# Design review: a minibinder against a bacterial short-chain dehydrogenase/reductase

The target is a bacterial oxidoreductase of the short-chain dehydrogenase/reductase family.

Target sequence: MKQTILITGASSGIGLLIANKLHESGHRVIGTSRNPEKHSSKLPFQLLELDISSDSSIESFTKRLFSHIDKLDVLINNAGYLVTGLAEETPIELGREQFETNFWGTVKFTNQLLPYFRKDRF

Starting binder, the first working design: HHMEIKARKYYRNEIELLDAEEGGYSVKDLDNDDQLIAKLKETIRQGRPHVINVYTVIHFSLEEE

Co-folded model of the target and the binder:
């Protein structure tokens, strides 16, 4: 079944790979990037601008998204990372900061989009 | 006895699925990108989840030279 899928952080790395593979499977894929103009002409799927660390970027995103799609079926939160390991203080402190920033941004973004998912799956 | 801190990038290989009727669940310890992508494609094809969280993990370790 073809679905409309939004994936954050889709211009590079594992996010790009996921987005490409889902597009190849016949899904409607929309990706995000902090700078889509550097990438979008080379990709088989559309990129929209999003900075998950910016409240104003998150707040303005929904209108831009739905100017391109009629429905949203799946959100893949891929922006961000965790730092782990046995390295002493610095990696642990970096992991805390990245988790806090990514967690709150992701929660706000997800909550803002929840009303737009198809309700027949609730 | 040379010890050197190295940073390794690993995907956490976790998929968190949010399904209000059945609760969420995780798929952990996927060995590589192909397994992660195959699981994502299967999950999406089933049409159950609407939010999927994917984690990327950077792991630091001590290695001898």
């Amino acid at each position: 079944m073809k679905q409309t899928i939004l994936i954050t952080g889709a211009s590079s790395g594992i996010g790009l790979l996921i987005a490409n593979k889902l597009h190849e499977s016949g899904h409607r894929v929309i990706g995000t990037s902090r700078n889509p103009e550097k990438h979008s002409s080379k990709l088989p799927f559309q990129l929209l601008e999003l900075d998950i660390s910016s409240d104003s970027s998150i707040e303005s995103f929904t209108k831009r998204l739905f100017s391109h799609i009629d429905k949203l079926d799946v959100l893949i939160n891929n922006a961000g990372y965790l730092v782990t390991g046995l390295a002493e203080e610095t990696p642990i402190e970096l992991g805390r900061e990245q988790f806090e920033t990514n967690f709150w941004g992701t929660v706000k973004f997800t909550n803002q989009l929840l009303p737009y998912f198809r309700k027949d799956r609730f | 006895h040379h010890m050197e801190i190295k940073a390794r990038k690993y995907y956490r290989n976790e998929i968190e699925l949010l399904d209000a009727e059945e609760g969420g669940y995780s798929v952990k310890d996927l060995d590589n990108d192909d397994q992660l992508i195959a699981k994502l494609k299967e999950t999406i094809r089933q049409g159950r989840p609407h939010v999927i969280n994917v984690y990327t993990v950077i792991h630091f370790s001590l290695e001898e030279e």

Everything below, structures and outcomes alike, comes from computational prediction; no binding was measured in an assay.

## Step 1: K41I/T56I

K41I/T56I was predicted to make binding weaker, so the working design stayed as it was. K41 sits on the binder's first helix, where it only grazed target L22 and S25. T56 lies in the binder's third strand and paired backbone to backbone with target L82. With both mutations in place, the model gave no reliable placement for the binder, so there are no new contacts to compare. Isoleucine removes the lysine's charge at 41 and the threonine's hydroxyl at 56, but the pair was tested together and the blame can't be divided.

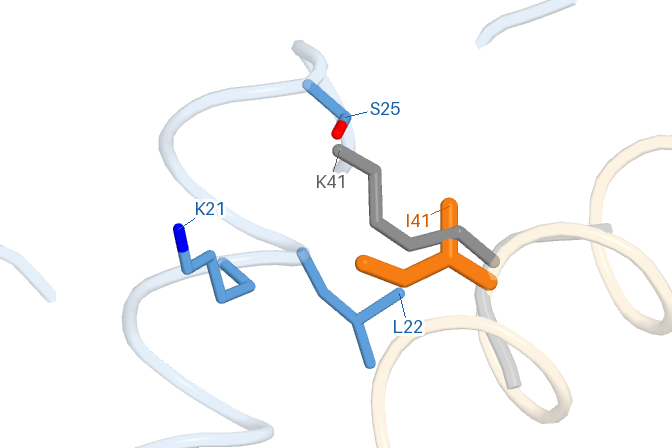
K41I on the binder's helix, with the old side chain in gray, the new one in orange and target residues K21, L22 and S25 in blue. These views use one predicted model apiece and draw its polar contacts as dashes; some don't hold up in repeat predictions, and the text doesn't count them.

## Step 2: D33E/Q35E

Engineered into the working design, the D33E/Q35E mutation was predicted to tighten binding to the target, and both changes were carried forward. Residue 33, on the first helix, touched target I14 and L17 as aspartate and still did as glutamate, which keeps the negative charge on a slightly longer side chain. Residue 35 had no steady target contact before or after. The differences appeared elsewhere: I37 reached target I18, K41 hydrogen-bonded to S25, and the backbone of T56 paired with G80. The longer acid may have let the helix settle better, but the two mutations were not separated.

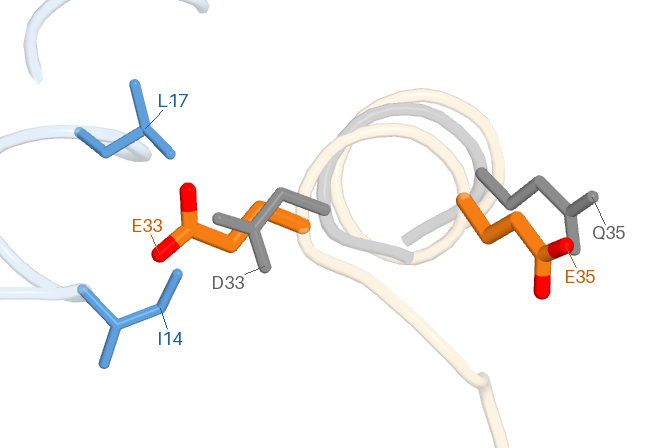
D33E and Q35E on the binder's helix, near target residues I14 and L17.

## Step 3: L18I/V51L

The L18I/V51L mutation likely makes the binder, relative to the working design, a much looser binder by prediction, and it was dropped. L18, in a binder loop, had packed against target L114 and F117; as isoleucine it held no steady contact. V51, on the third strand, kept its contact with T110 as leucine and added L75. Y11 also lost I14, Y55 lost A79, and T56 lost its pairing with G80. All four side chains are greasy, so the likely issue is shape rather than polarity, though the contacts can't say which change mattered more.

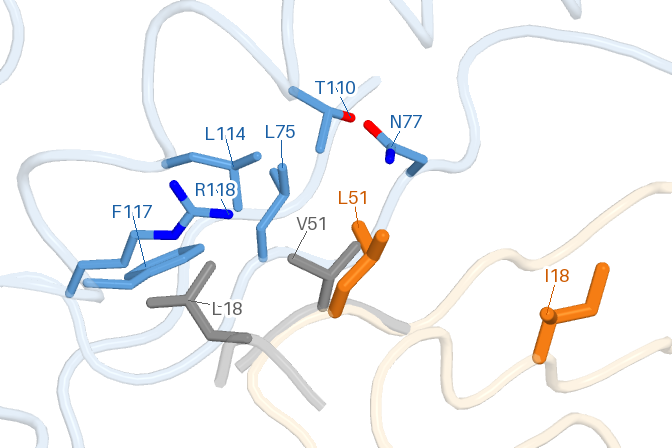
V51L and L18I in the binder, with target residues L75, T110, L114 and F117 among those drawn.

## Step 4: I37V

I37V was predicted to make binding stronger, and this single mutation joined the working design. Residue 37 is on the first helix. As isoleucine it packed against target L17, I18 and K21; the smaller valine kept L17 and K21 but gave up I18. Neighboring L36 took up the contact with I18, and L62 gained one with E89, while K41 lost its hydrogen bond to S25 and I52 lost V74. A plausible reading is that trimming one carbon made room for L36 to pack, though the exchange of contacts is too mixed to prove it.

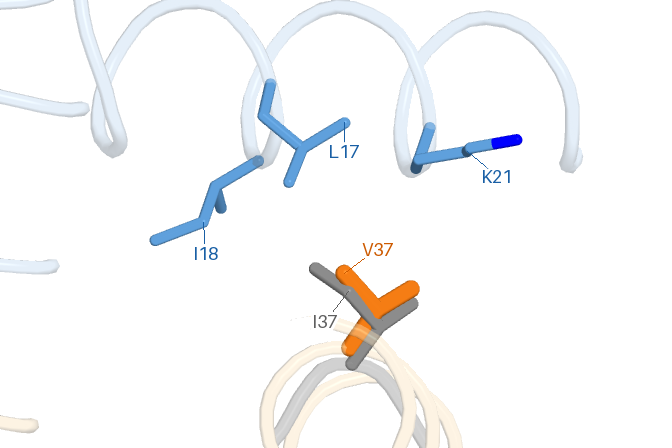
I37V on the binder's helix, facing target residues L17, I18 and K21.

## Step 5: K41V/I58M

Engineered into the working design, the K41V/I58M mutation was predicted to loosen binding to the target by a wide margin, and neither change was kept. On the helix, V41 still packed against target K21 and added L22. On the third strand, M58 kept both the contact with Y81 and the backbone pairing with L82 and T84. Local contacts therefore survived at both positions. Farther along, V54 lost its backbone pairing with A79, and Y55 traded A79 for L82. These changes are modest beside so large a predicted loss, and the contacts don't fully explain it.

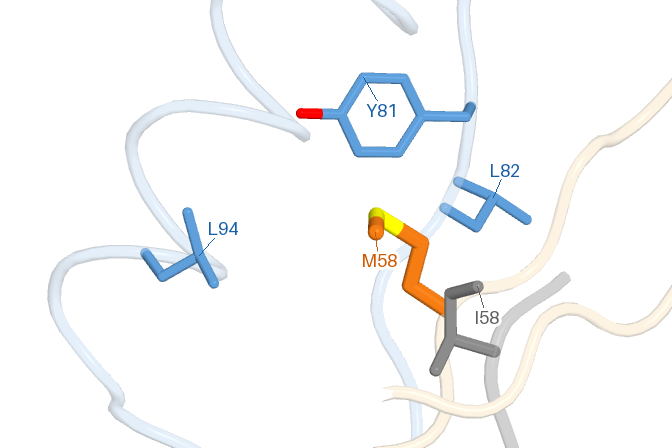
I58M on the binder's third strand, beside target residues Y81, L82 and L94.

## Step 6: H50A/N53Q

The H50A/N53Q mutation likely makes the binder, relative to the working design, a tighter binder in the model's judgment, and both changes were carried forward. Both residues are on the third strand. Residue 50 paired its backbone with target D73 and L75 before and after; only the histidine side chain's contact with V74 disappeared. Residue 53 kept its hydrogen bond to N77, and the longer glutamine also packed against that residue. Elsewhere, K41 regained its hydrogen bond to S25 and Y55 added L82. Glutamine's extra length fits the added contact at N77, but the gain belongs to the pair.

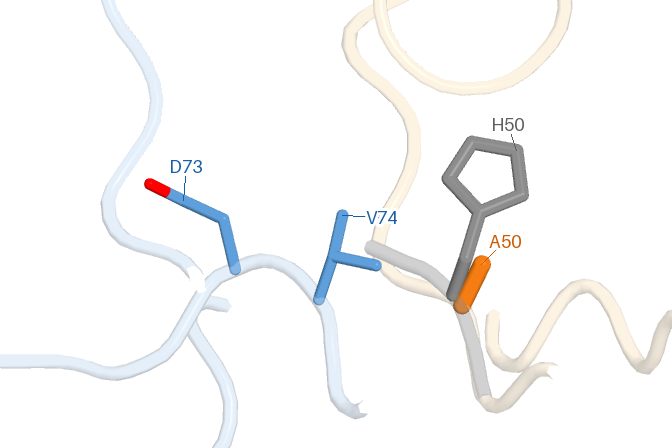
H50A on the binder's third strand, next to target residues D73 and V74.

## Step 7: L36N/I58F

L36N/I58F was predicted to make binding much weaker, so the working design was unchanged. L36, on the helix, had packed against target I14 and I18. I58, on the third strand, touched Y81 and paired its backbone with L82 and T84. With both mutations the model found no dependable pose. Asparagine puts a polar group where leucine met two greasy isoleucines, a likely cost, while phenylalanine adds bulk at 58. The test can't say how much each contributed.

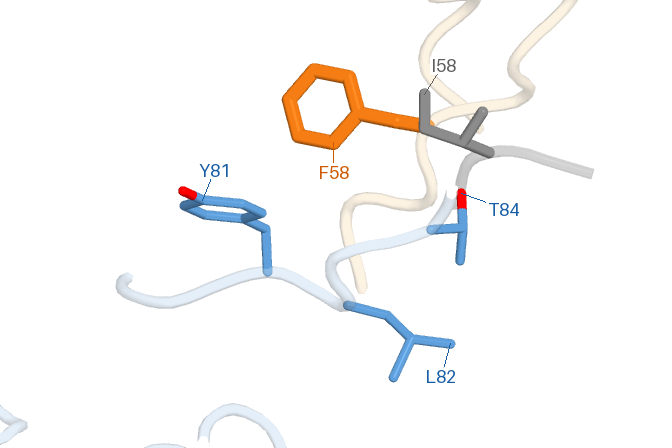
I58F on the binder's third strand, with target residues Y81, L82 and T84.

## Step 8: Y55R

Engineered into the working design, the Y55R mutation was predicted to loosen binding to the target severely, and it was not kept. Y55 sits on the third strand, where its side chain packed against target A79 and L82. With arginine there, the model no longer settled on a trustworthy arrangement. Only one residue changed, so the predicted loss belongs to it: a charged, flexible chain probably replaces the flat aromatic ring poorly against these small and greasy neighbors.

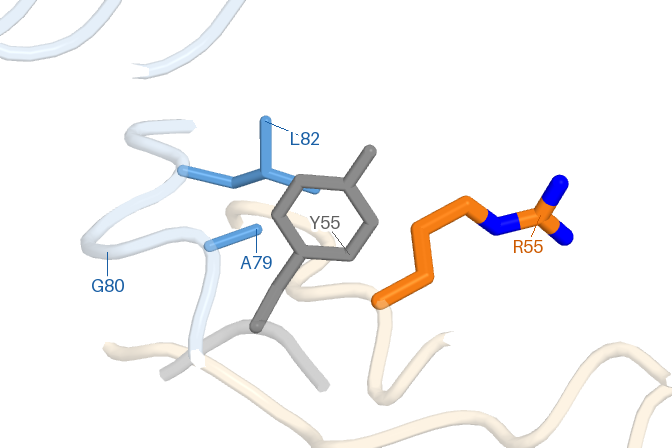
Y55R laid onto the earlier design's pose, near target residues A79, G80 and L82.

## Step 9: V57D

The V57D mutation likely makes the binder, relative to the working design, a far looser binder by prediction, and it was set aside. V57, on the third strand, packed against target L82. Aspartate turned up against T84 instead, and the L82 contact was gone. The effects reached well beyond the strand: Y11 lost I14, and L18 lost both L114 and F117, while V54 gained only N78. A negative charge is a poor match for leucine, which likely explains why D57 left it.

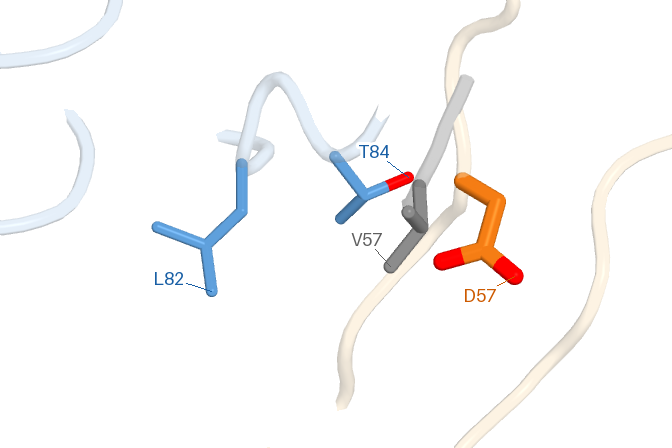
V57D on the binder's third strand, with target residues L82 and T84.

## Step 10: K41I/Y55P

K41I/Y55P was predicted to make binding much weaker, and neither change was carried forward. In the working design, K41 on the helix hydrogen-bonded to target S25, and Y55 on the third strand packed against A79 and L82. The double mutant had no reliable predicted pose. Isoleucine can't make a side-chain hydrogen bond to S25, and proline both removes the aromatic ring and tends to disrupt strands. Either could have hurt, and they were tested only together here.

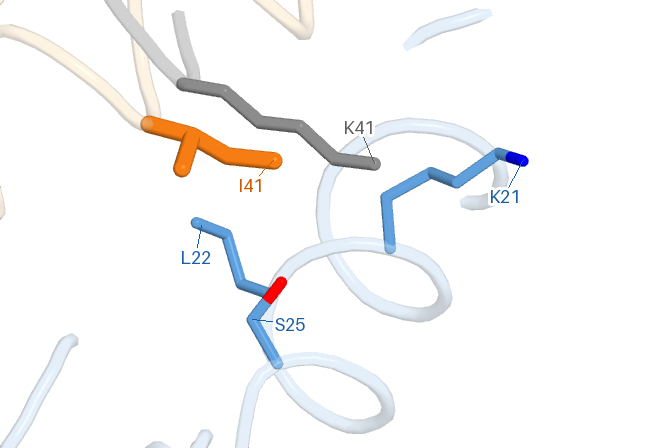
K41I on the binder's helix, near target residues K21, L22 and S25.

## Step 11: E33Y/I44M

Engineered into the working design, the E33Y/I44M mutation was predicted to loosen binding to the target sharply, so both were left out. Both residues are on the first helix. E33 touched target I14 and L17, while I44 packed against a broad set: Q3, I5, L22, H27 and V74. The mutant gave no confident placement. Tyrosine drops the negative charge at 33, and methionine swaps a compact branched chain for a floppier one at 44. The result doesn't separate them.

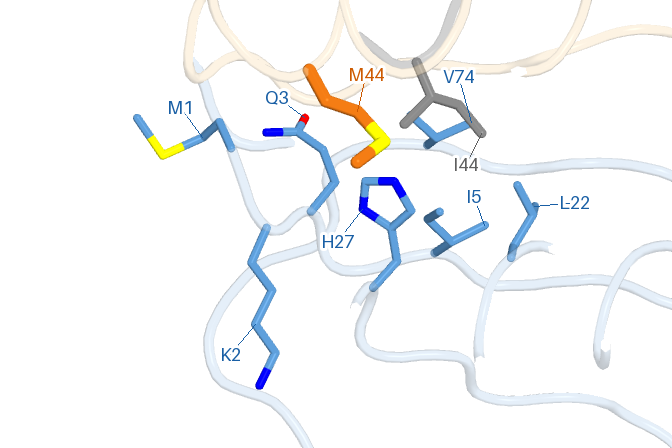
I44M laid onto the earlier design's pose, among target residues Q3, I5, L22, H27 and V74.

## Step 12: Y11F/G47S

The Y11F/G47S mutation likely makes the binder, relative to the working design, a much looser binder by prediction, and it was not adopted. Y11, on the first strand, packed against target I14; G47, in a loop, came only marginally near Q3. Phenylalanine keeps the ring but loses the hydroxyl, and serine adds a side chain where glycine had none. The model could not place the mutant with confidence. The earlier contacts at these two positions were slight, and they don't explain so large a drop.

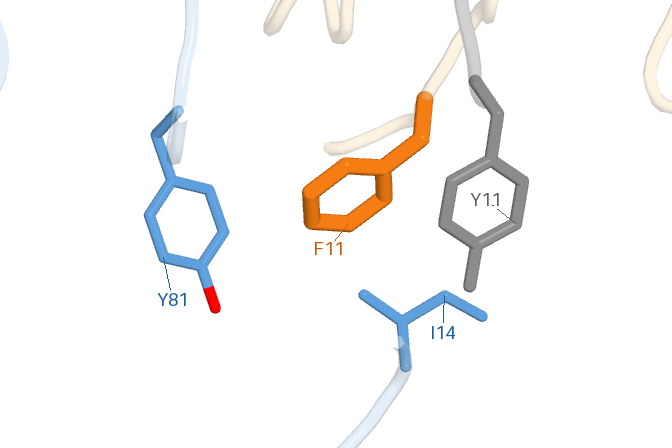
Y11F laid onto the earlier design's pose, near target residues I14 and Y81.

## Step 13: V37L/V51I

V37L/V51I was predicted to make binding much weaker, and the working design kept both valines. On the helix, L37 packed against target L17, I18 and K21, more than V37's single contact with K21. On the third strand, I51 held the same three neighbors as V51: L75, T110 and F117. Yet L18 lost L114 and F117, and L36 lost I18. The larger side chains may have filled their own spots at the expense of others nearby, a reading that also suits the earlier gain from I37V.

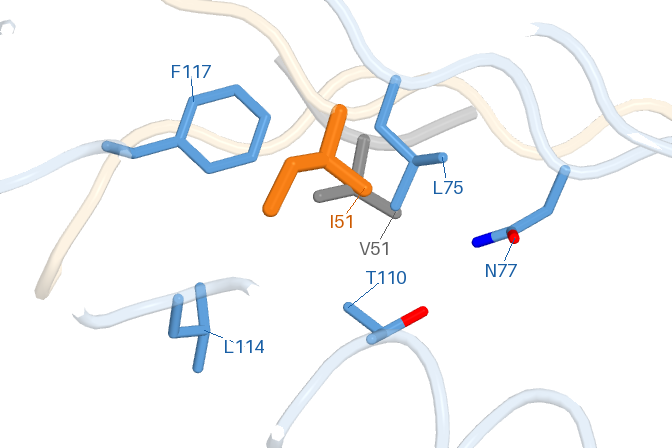
V51I on the binder's third strand, with target residues L75, T110 and F117 among those drawn.

## Step 14: L18F

Engineered into the working design, the L18F mutation was predicted to loosen binding to the target heavily, and it was dropped. L18 reaches from a binder loop to pack against target L114 and F117. Phenylalanine is just as greasy but larger and flat, and with it the model returned no pose worth trusting. As a lone change, it carries the whole predicted loss. The pocket is probably sensitive to shape, since isoleucine at 18 had also lost these contacts, though alongside V51L.

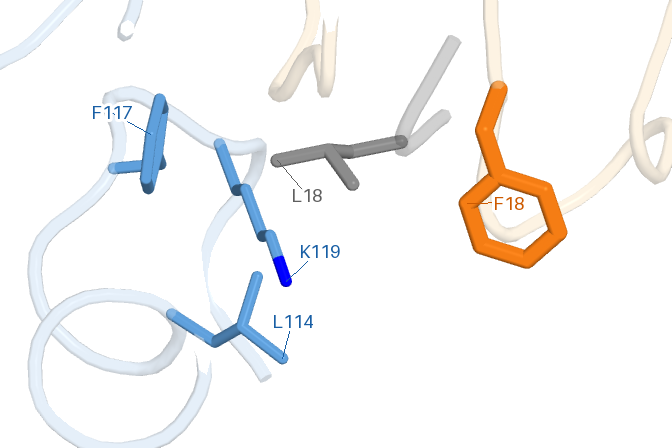
L18F laid onto the earlier design's pose, near target residues L114 and F117.

## Step 15: G47A/I52W

The G47A/I52W mutation likely makes the binder, relative to the working design, a far looser binder in prediction, and neither change was kept. G47 sat in its loop with a marginal approach to target Q3. I52, on the third strand, packed against I76 and paired its backbone with L75 and N77. No reliable pose came back for the mutant. Tryptophan is much bulkier than isoleucine and may not fit beside I76, but the alanine was changed in the same step.

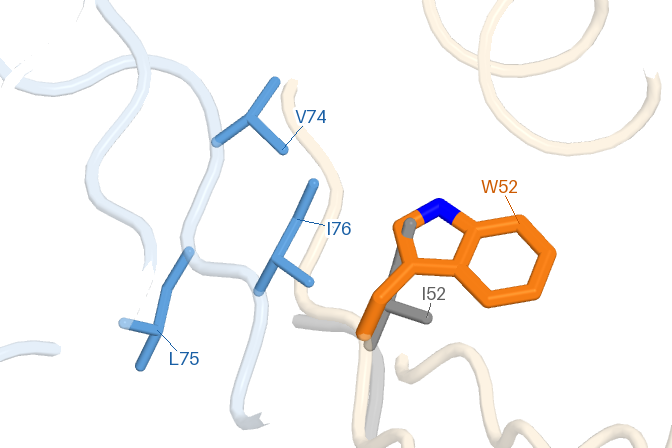
I52W on the binder's third strand, with target residues V74, L75 and I76.

## Step 16: R12T

R12T was predicted to make binding much weaker, so arginine stayed. R12 is on the first strand and only skimmed target L82; threonine made no steady contact. The visible losses were at other positions: L36 lost I18, Y55 lost L82, and T56 lost its backbone pairing with G80, against one gain, V37 with L17. R12 seems to matter more than its own contact suggests, perhaps by supporting the binder's own fold, but the contacts can't confirm that.

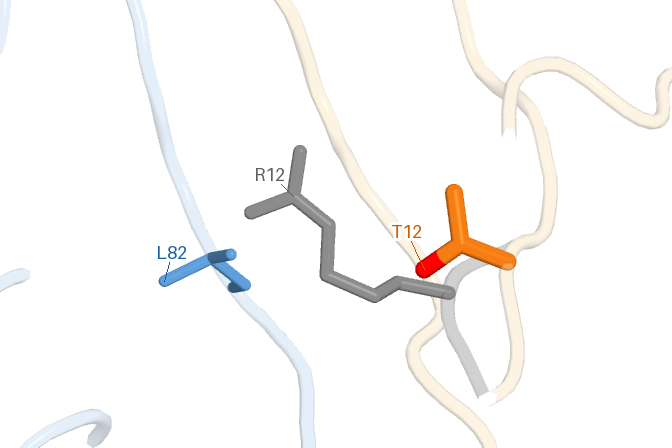
R12T on the binder's first strand, near target residue L82.

## Step 17: L36K/T56S

Engineered into the working design, the L36K/T56S mutation was predicted to loosen binding to the target by a large margin, and it was rejected. L36 packed against target I14 and I18 from the helix. T56, on the third strand, packed against Y81 and paired its backbone with G80 and L82. The mutant had no dependable pose. A lysine charge is a likely misfit against two isoleucines, much as asparagine was; serine's smaller side chain may also have cost something.

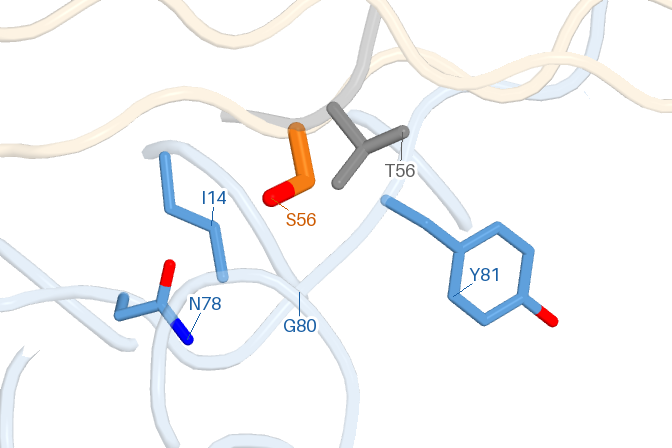
T56S on the binder's third strand, with target residues G80 and Y81 among those drawn.

## Step 18: A50M/V57S

The A50M/V57S mutation likely makes the binder, relative to the working design, a much looser binder by prediction, and both changes were discarded. On the third strand, M50 gained a contact with target F117 but lost its backbone pairing with D73, keeping only L75. S57 still touched L82. L18 lost L114 and F117, and L36 lost I18. The longer methionine may have competed with L18 for F117, though V57S was changed too.

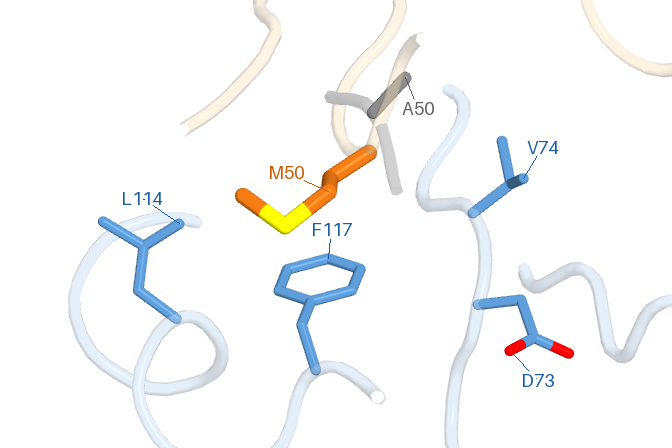
A50M on the binder's third strand, near target residues D73, V74, L114 and F117.

## Step 19: E33L

E33L was predicted to make binding much weaker, and glutamate was retained. E33 touches target I14 and L17 from the helix, so a greasy leucine might look like a natural match. Instead, the model gave no confident pose. Because nothing else changed, the predicted loss is leucine's own. The contacts don't explain it; what they leave open is that the negative charge does something useful beyond touching these two residues.

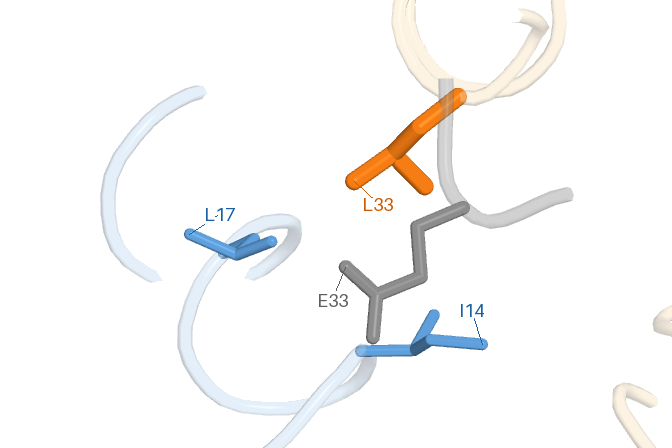
E33L on the binder's helix, near target residues I14 and L17.

## The final design

The best design overall was the one reached at step 6, carrying D33E, Q35E, I37V, H50A and N53Q. It was predicted to bind far better than the starting design, with a confidently modelled interface.

Final binder: HHMEIKARKYYRNEIELLDAEEGGYSVKDLDNEDELVAKLKETIRQGRPAVIQVYTVIHFSLEEE

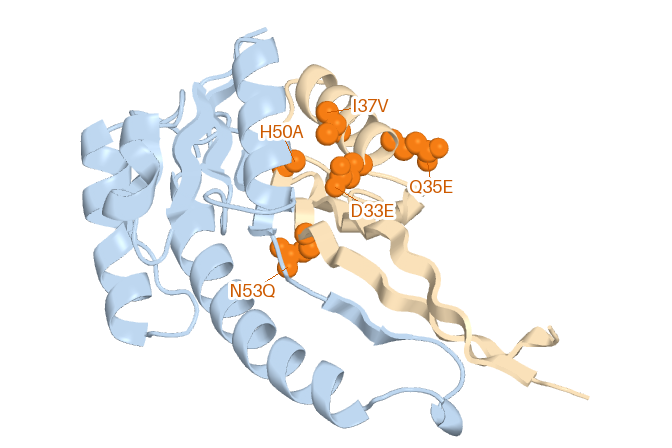
The whole final complex, with the target in pale blue, the binder in pale orange and the side chains that differ from the start as orange spheres.

## What this target wants from a binder

The predictions favor a binder that meets the target in three places. The first is a greasy helix face: L36, L40 and I44 cover target I14, I18, L22 and their neighbors. Polar or charged replacements at 36 failed each time, though always with a partner mutation. Valine at 37 was favored over isoleucine in a clean test, and E33 is best left acidic, since leucine alone undid the prediction. K41 is also worth keeping; every greasy replacement failed, but never on its own.

The second is the binder's third strand, residues 50 to 60, whose backbone pairs with the target from D73 to L86. Here the predictions favor small alanine at 50, glutamine at 53 to meet N77, tyrosine at 55 against A79 and L82, and valine at 57 against L82. Arginine at 55 and aspartate at 57 each failed alone. T56 and I58 also look best unchanged, with less certainty because their variants came in pairs.

The third is a compact greasy contact with target L114 and F117, made by L18 with help from V51. Phenylalanine at 18 failed alone, and larger side chains at 51 failed in company.

The general advice is to avoid charge against greasy target residues, and to distrust extra bulk even when it adds a contact. R12 should stay as well, although its own contact with the target is too slight to show why.